The target is a bacterial MoaD/ThiS family protein.

Target sequence: MGMEGGTMNITVKLFATFRFGRFAAATRQYPPSTQIGEVISELQIPESQVSMIMLNGRHANPDQRLNDGDSLALFPLVAGG

Starting nanobody, numbered sequentially along the chain: QVQLVESGGGLVQAGGSLRLSCAASGFTFSRYAMAWFRRAPGKEREFVAYIDSSGSFTEYTDSVKGRFTISRDHAKNTVSLQMNSLRPEDTAVYYCAKRDSRGGRFSLYWGQGTRVTVSA

Co-folded model of the target and the binder:
């Protein structure tokens, strides 16, 4: 079994309207080297609706890859979209 | 054409207060969430405060909760940061920011910043 790569634990925090039908905060599991943009897509959040991405309290881009134990926060751009 | 111009920075003693302002132009201000970031000497820019486009939702980094308040004024196209109970570790250049929708990938547009120095 190729279980050596395993998964990594990411704390994902969603704010404002992103919470509706989802969650406010959750620890989620992803394959190693998952990009932030892949998490956003998996949550069915269009990137055009994201105002800011915070990775461990710092601004980040969807191309950045996640590490085990990272905290990811997503903030909406404009309500009503 | 987009402009974010921060002001209100200065020198203040610990325990004091400052109010920062960000004048916004060149875009439809009421349609954008806004944020404040700061950069201490030798450090990376870090998140401080966020306010959504309507002004009804705000969020703060843990170290400033209860001391800083972000607000916005749609009539004046400004975002403000009221900073109370200032500490030396709040010393930084403070930047106003918004999503830069003109980029091909996600990016933020930053103002030039305003310097805040908190003396012991």
């Amino acid at each position: 079994m190729g279980m050596e790569g395993g998964t990594m634990n990411i704390t994902v925090k969603l704010f404002a309207t992103f919470r509706f039908g989802r969650f406010a905060a959750a620890t989620r599991q992803y394959p190693p080297s998952t990009q932030i943009g892949e998490v956003i897509s998996e949550l069915q959040i269009p990137e055009s609706q994201v105002s800011m991405i915070m990775l461990n309290g710092r601004h980040a881009n969807p191309d950045q890859r996640l590490n085990d134990g990272d905290s990811l926060a997503l903030f909406p751009l404009v309500a009503g979209g | 054409q987009v402009q974010l111009v921060e002001s209100g920075g200065g020198l203040v003693q610990a325990g004091g207060s400052l109010r920062l302002s960000c004048a916004a132009s060149g875009f439809t201000f009421s349609r954008y969430a806004m944020a404040w970031f700061r950069r201490a000497p030798g450090k990376e820019r870090e998140f401080v405060a966020y306010i959504d486009s309507s002004g009804s939702f705000t969020e703060y980094t843990d170290s400033v909760k209860g001391r800083f308040t972000i607000s916005r004024d749609h009539a004046k196209n400004t975002v403000s940061l009221q900073m109370n109970s200032l500490r030396p570790e709040d010393t930084a250049v403070y930047y106003c920011a918004k999503r830069d929708s003109r980029g091909g990938r996600f990016s933020l547009y930053w103002g030039q910043g305003t310097r805040v120095t908190v003396s012991a």

Every structure and binding outcome here is computed, not measured.

## Candidate 1: R31I/Y50H

R31I/Y50H is predicted to bind worse than the starting design, which remains the incumbent. Binder R31 in CDR1 only grazes target L77 and V78, whereas Y50 in CDR2 rests against target F75 and hydrogen-bonds to the backbone of P76. The shorter histidine may miss that bond, but the candidate has no reliable pose and neither swap is tested alone.

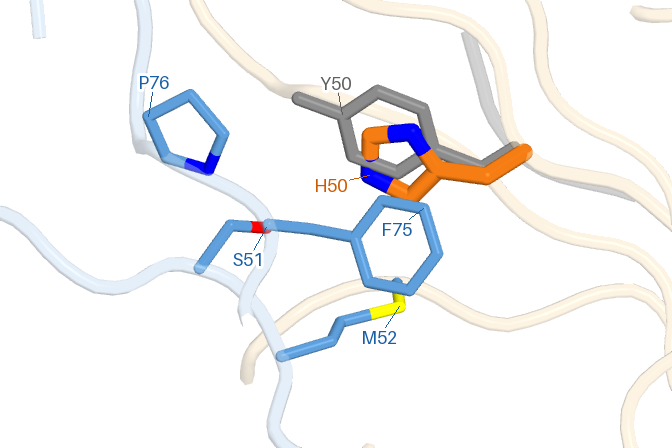
Y50H near target F75 and P76, with the old side chain gray, the new one orange and target residues blue. Here and below, any dashes link polar atoms that lie close in one sampled model; some don't hold up in repeat predictions, and the text doesn't count them.

## Candidate 2: A35F

With A35F, the modelled interface deteriorates. The methyl group of binder A35 in CDR1 touches target M52. A phenyl ring may be hard to accommodate in these surroundings, though its contacts cannot be established.

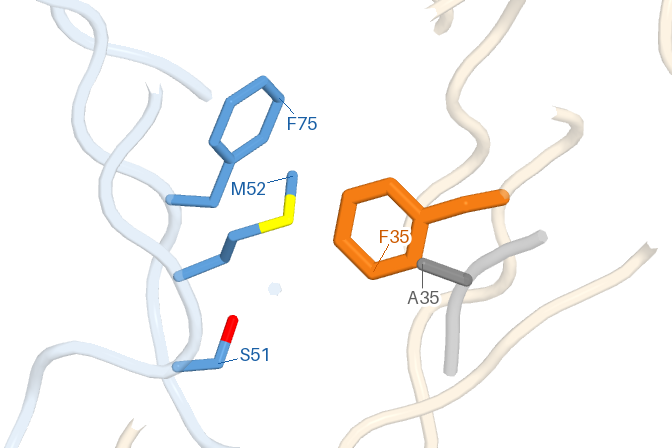
A35F beside target S51, M52 and F75.

## Candidate 3: S107F

S107F brings a predicted loss. Binder S107 in CDR3 has no consistent partner on the target, and the candidate's placement is uncertain, so the contacts do not explain the result.

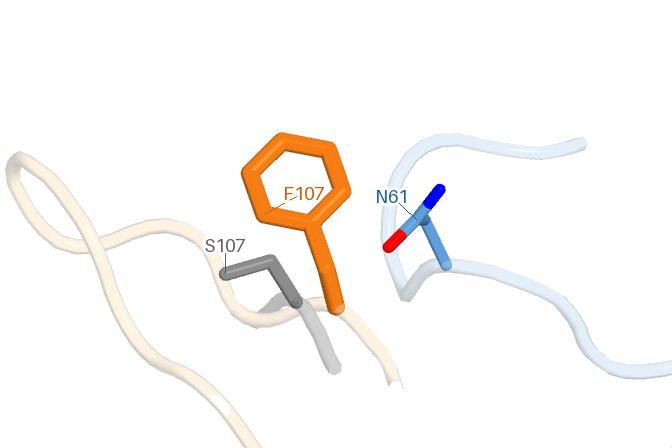
S107F near target N61.

## Candidate 4: R99Y/F106Y

R99Y/F106Y makes the modelled interaction much weaker. In the incumbent's CDR3, R99 hydrogen-bonds to the backbone of target E47 and V50, while F106 fills a largely nonpolar patch formed by target V50, S51, M52, I53 and P62. Tyrosine lacks arginine's multiple hydrogen-bond donors at 99 and adds a hydroxyl at 106. Either could be responsible, and no dependable pose emerges.

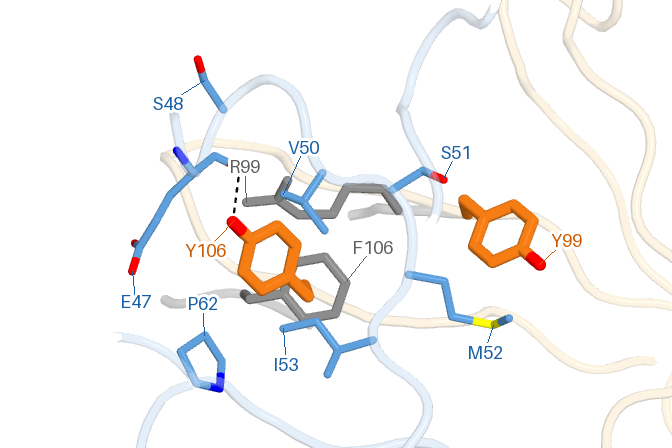
R99Y/F106Y among target E47, V50, S51, I53 and P62.

## Candidate 5: L108Q

L108Q is predicted to bind far worse. Binder L108 in CDR3 lies against target M52 and H59. The candidate cannot be placed reliably, but a polar amide probably covers these side chains less favorably than leucine's hydrocarbon does.

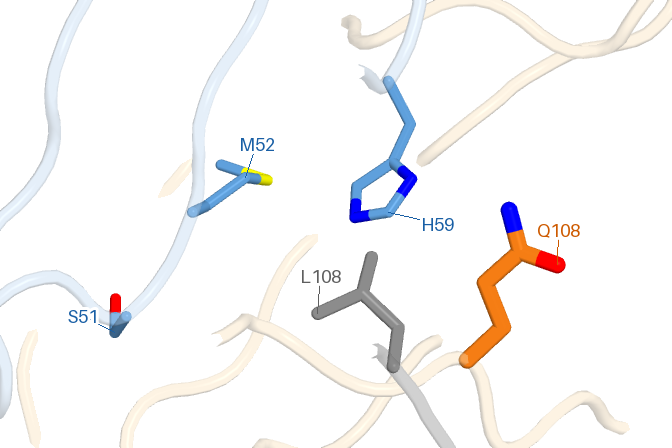
L108Q beside target M52 and H59.

## Candidate 6: R99W/F106K

R99W/F106K produces a large predicted loss. Tryptophan is unlikely to reproduce binder R99's bonds to the target backbone, and lysine brings a charge to where F106 meets target V50 and I53. With no trustworthy pose and both swaps made together, their effects cannot be separated.

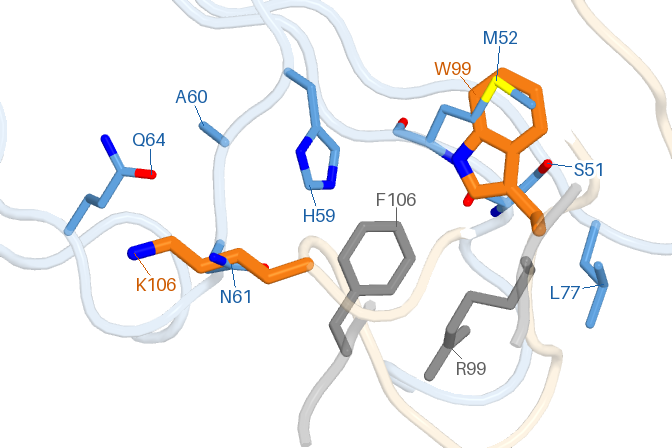
R99W/F106K laid onto the incumbent's pose, near target S51, M52, H59 and L77.

## Candidate 7: F106L

With F106L, the modelled interface improves, and this candidate becomes the incumbent. Binder L106 keeps the contacts with target V50, I53 and P62, gives up S51 and M52, and adds E47. Its backbone also hydrogen-bonds to target H59. Elsewhere, binder R105 now packs against target E47, and framework W110 against target H59. Leucine preserves the hydrophobic character with less bulk, which may let CDR3 settle closer.

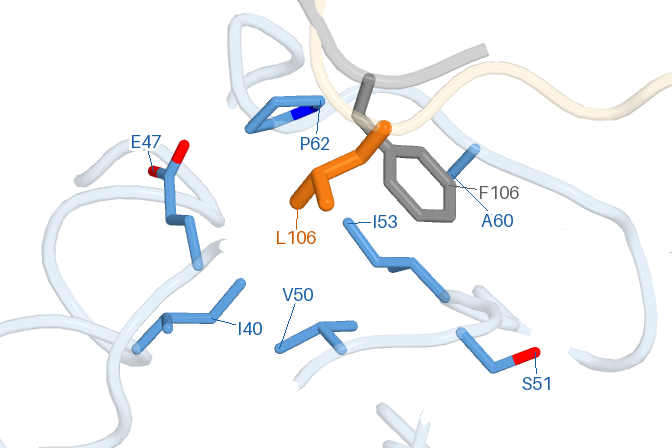
F106L among target E47, V50, I53 and P62.

## Candidate 8: A35F

A35F, now on the F106L background, is predicted to bind worse. The ring extends the original contact with target M52 to include S51 and F75. However, binder framework F37 loses target M54 and H59, and framework F47 loses its backbone-to-backbone hydrogen bond with target G57. The added bulk seems to gain local packing at the framework's expense.

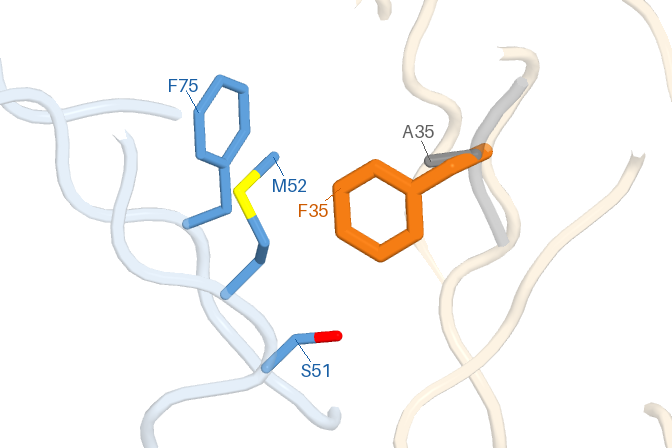
A35F on the F106L background, beside target S51, M52 and F75.

## Candidate 9: Y50V/S53R

The modelled interface deteriorates sharply with Y50V/S53R. Both original CDR2 residues hydrogen-bond to the target backbone, Y50 at P76 and S53 at A79. Valine has neither tyrosine's hydroxyl nor its reach toward target F75, and arginine may be too large to replace serine. The pose is unresolved, and either swap could account for the loss.

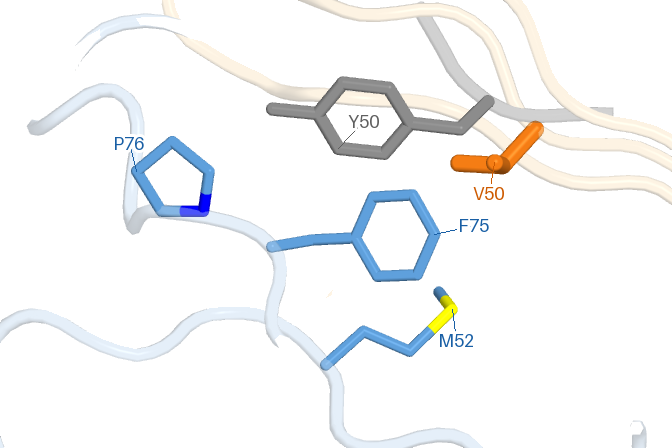
Y50V near target M52, F75 and P76.

## Candidate 10: D52E

D52E leaves predicted binding about the same and is not carried forward. Binder D52 in CDR2 brushes target A79, and E52 touches target V78 just as lightly. Keeping the charge and adding a methylene seems to matter little at so loose a contact.

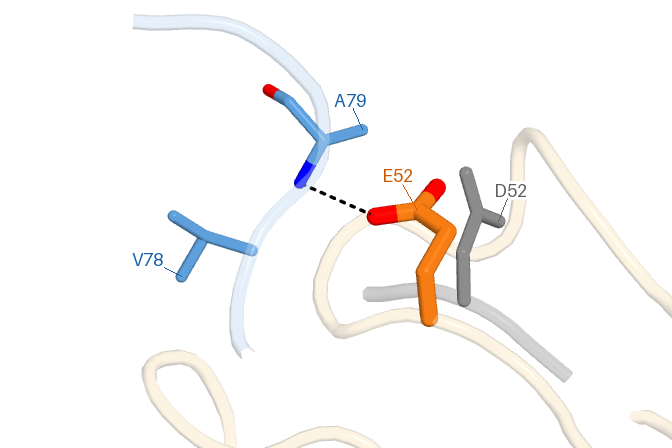
D52E beside target V78 and A79.

## Candidate 11: R99D

With R99D, the modelled interaction gets much weaker. Binder R99 bonds to the backbone of target E47 and V50 and lies along S51 and L77. Aspartate is short, cannot donate those bonds and may be repelled by target E47. Although no pose is convincing, this single swap points to R99 mattering in its own right.

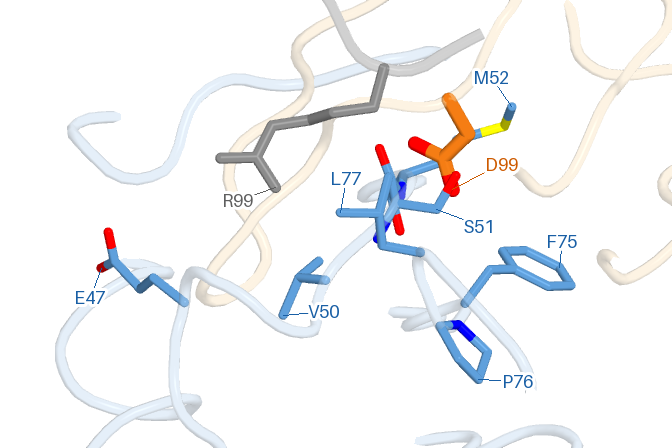
R99D laid onto the incumbent's pose, near target E47, V50, S51 and L77.

## Candidate 12: A33M

A33M gives a predicted loss. Binder A33 in CDR1 skims target S51, M52, P76 and L77. Methionine makes firmer contact with target M52, as do binder F47 and Y50. Meanwhile, target E47 loses both its backbone bond from binder R99 and its packing with L106. The longer side chain may shift the binder enough to disturb CDR3.

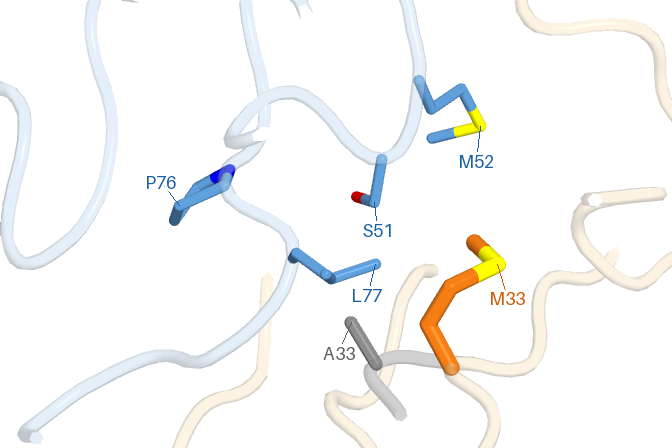
A33M among target S51, M52, P76 and L77.

## Candidate 13: L108H

L108H makes the modelled interface deteriorate greatly. It replaces the leucine covering target M52 and H59 with a polar ring, and leaves no well-defined pose. Together with L108Q, this suggests that the position needs a nonpolar side chain.

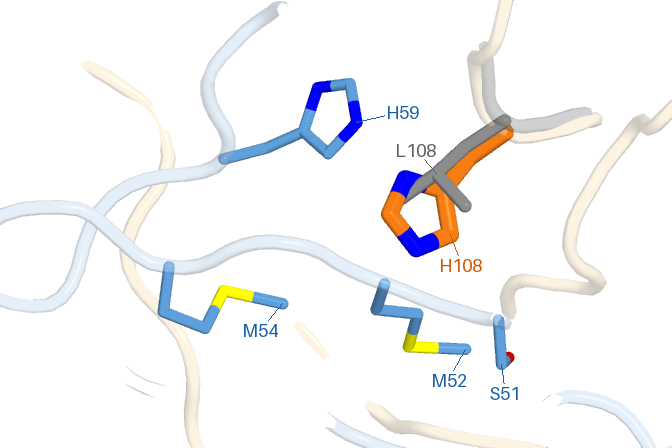
L108H laid onto the incumbent's pose, near target M52, M54 and H59.

## Candidate 14: A33P

A33P yields a predicted gain and joins F106L in the incumbent. Proline turns alanine's glancing contacts with target S51 and L77 into packing. Binder Y50 gains contact with target M52, while R99 loses target L77. Unlike methionine, the compact ring adds contact without costing CDR3 its hold on target E47, and it may also stiffen CDR1.

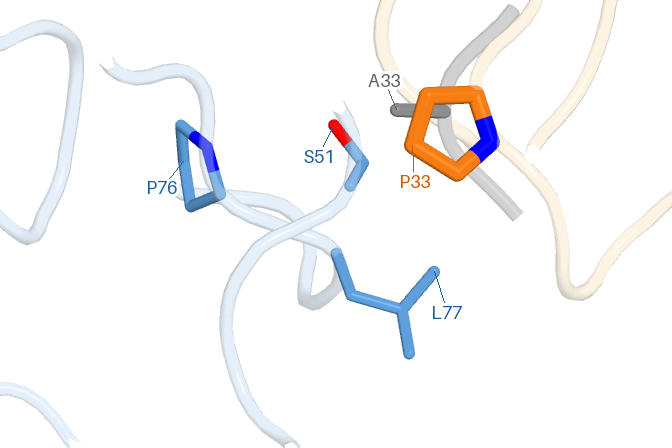
A33P beside target S51, P76 and L77.

## Candidate 15: A35F/F57Y

With A35F/F57Y, the modelled interaction gets stronger, and both swaps enter the incumbent. In CDR2, Y57 retains the ring's contacts with target F15 and A16 and adds a hydrogen bond to the A16 backbone. Binder F35 again spans target S51, M52 and F75. Around it, binder F37 trades target M54 for M52, P33 loses target S51, and Y50 loses target M52.

This time binder F47 keeps its bond to target G57. A35F alone is a predicted loss on both earlier backgrounds, so Y57 may outweigh its cost, or P33 may help the ring fit. No candidate distinguishes these explanations.

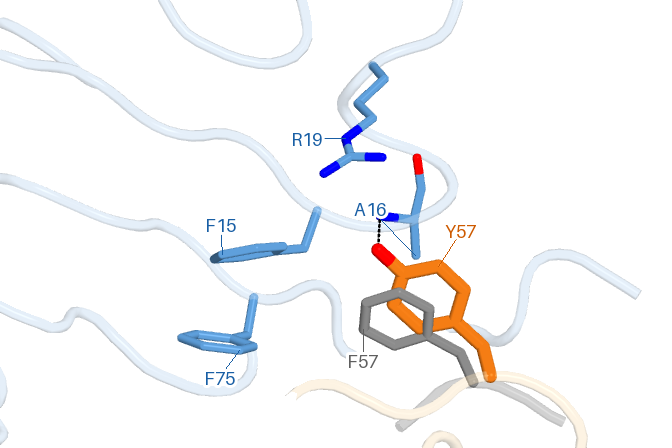
F57Y near target F15, A16, R19 and F75.

## Candidate 16: R105E

R105E is predicted to bind far worse. Binder R105 in CDR3 forms salt bridges with target E47 and D63 and leans on P62. Glutamate keeps none of these, merely grazing target N61, and binder W110 also loses target H59. Repulsion from the target's acidic pair is the likely cause.

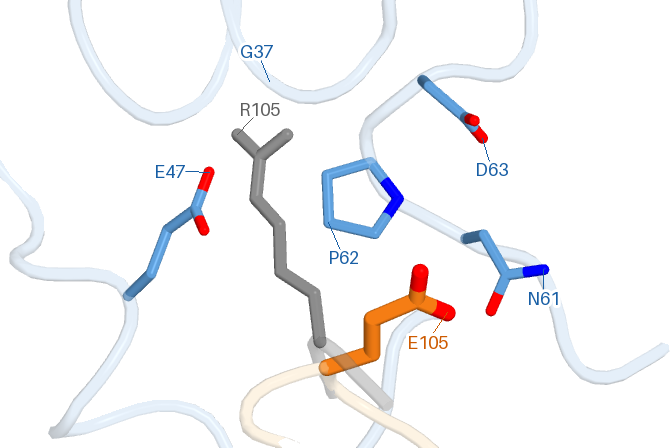
R105E near target E47, N61, P62 and D63.

## What the predictions favor

The best design carries A33P/A35F/F57Y/F106L. It is predicted to bind far better than the start, and its interface is modelled with confidence.

Final sequence: QVQLVESGGGLVQAGGSLRLSCAASGFTFSRYPMFWFRRAPGKEREFVAYIDSSGSYTEYTDSVKGRFTISRDHAKNTVSLQMNSLRPEDTAVYYCAKRDSRGGRLSLYWGQGTRVTVSA

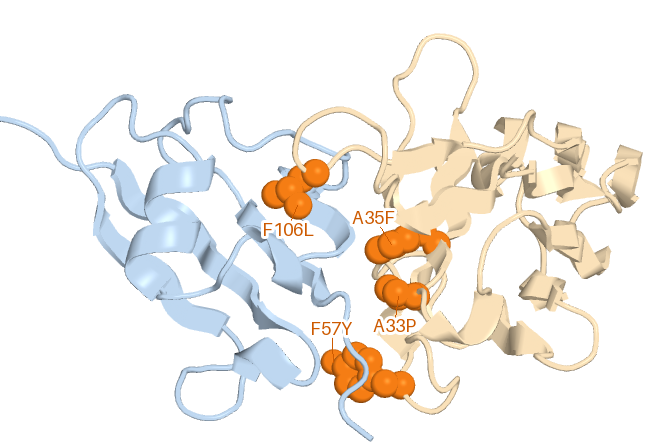
The final complex, with the target pale blue, the binder pale orange and the side chains of A33P/A35F/F57Y/F106L as orange spheres.

In CDR3, the predictions favor arginine at 99 to reach the target backbone, and at 105 to pair with target E47 and D63. They favor leucine at 106 against target V50, I53 and P62, and at 108 over target M52 and H59.

In CDR2, tyrosines at 50 and 57 combine packing against target F75 and F15 with hydrogen bonds to the backbone. In CDR1, compact proline suits 33, while phenylalanine at 35 is supported only alongside P33 and Y57. The framework also contributes, though no swap tests it: F37, F47 and W110 cover the target surface around M52, M54 and H59, and E44 forms a salt bridge with target R58.

The predictions disfavor acidic residues at binder 99 or 105, polar ones at 108, methionine at 33 and phenylalanine at 107. They also argue against added bulk that wins local contact while breaking hydrogen bonds to the target backbone elsewhere.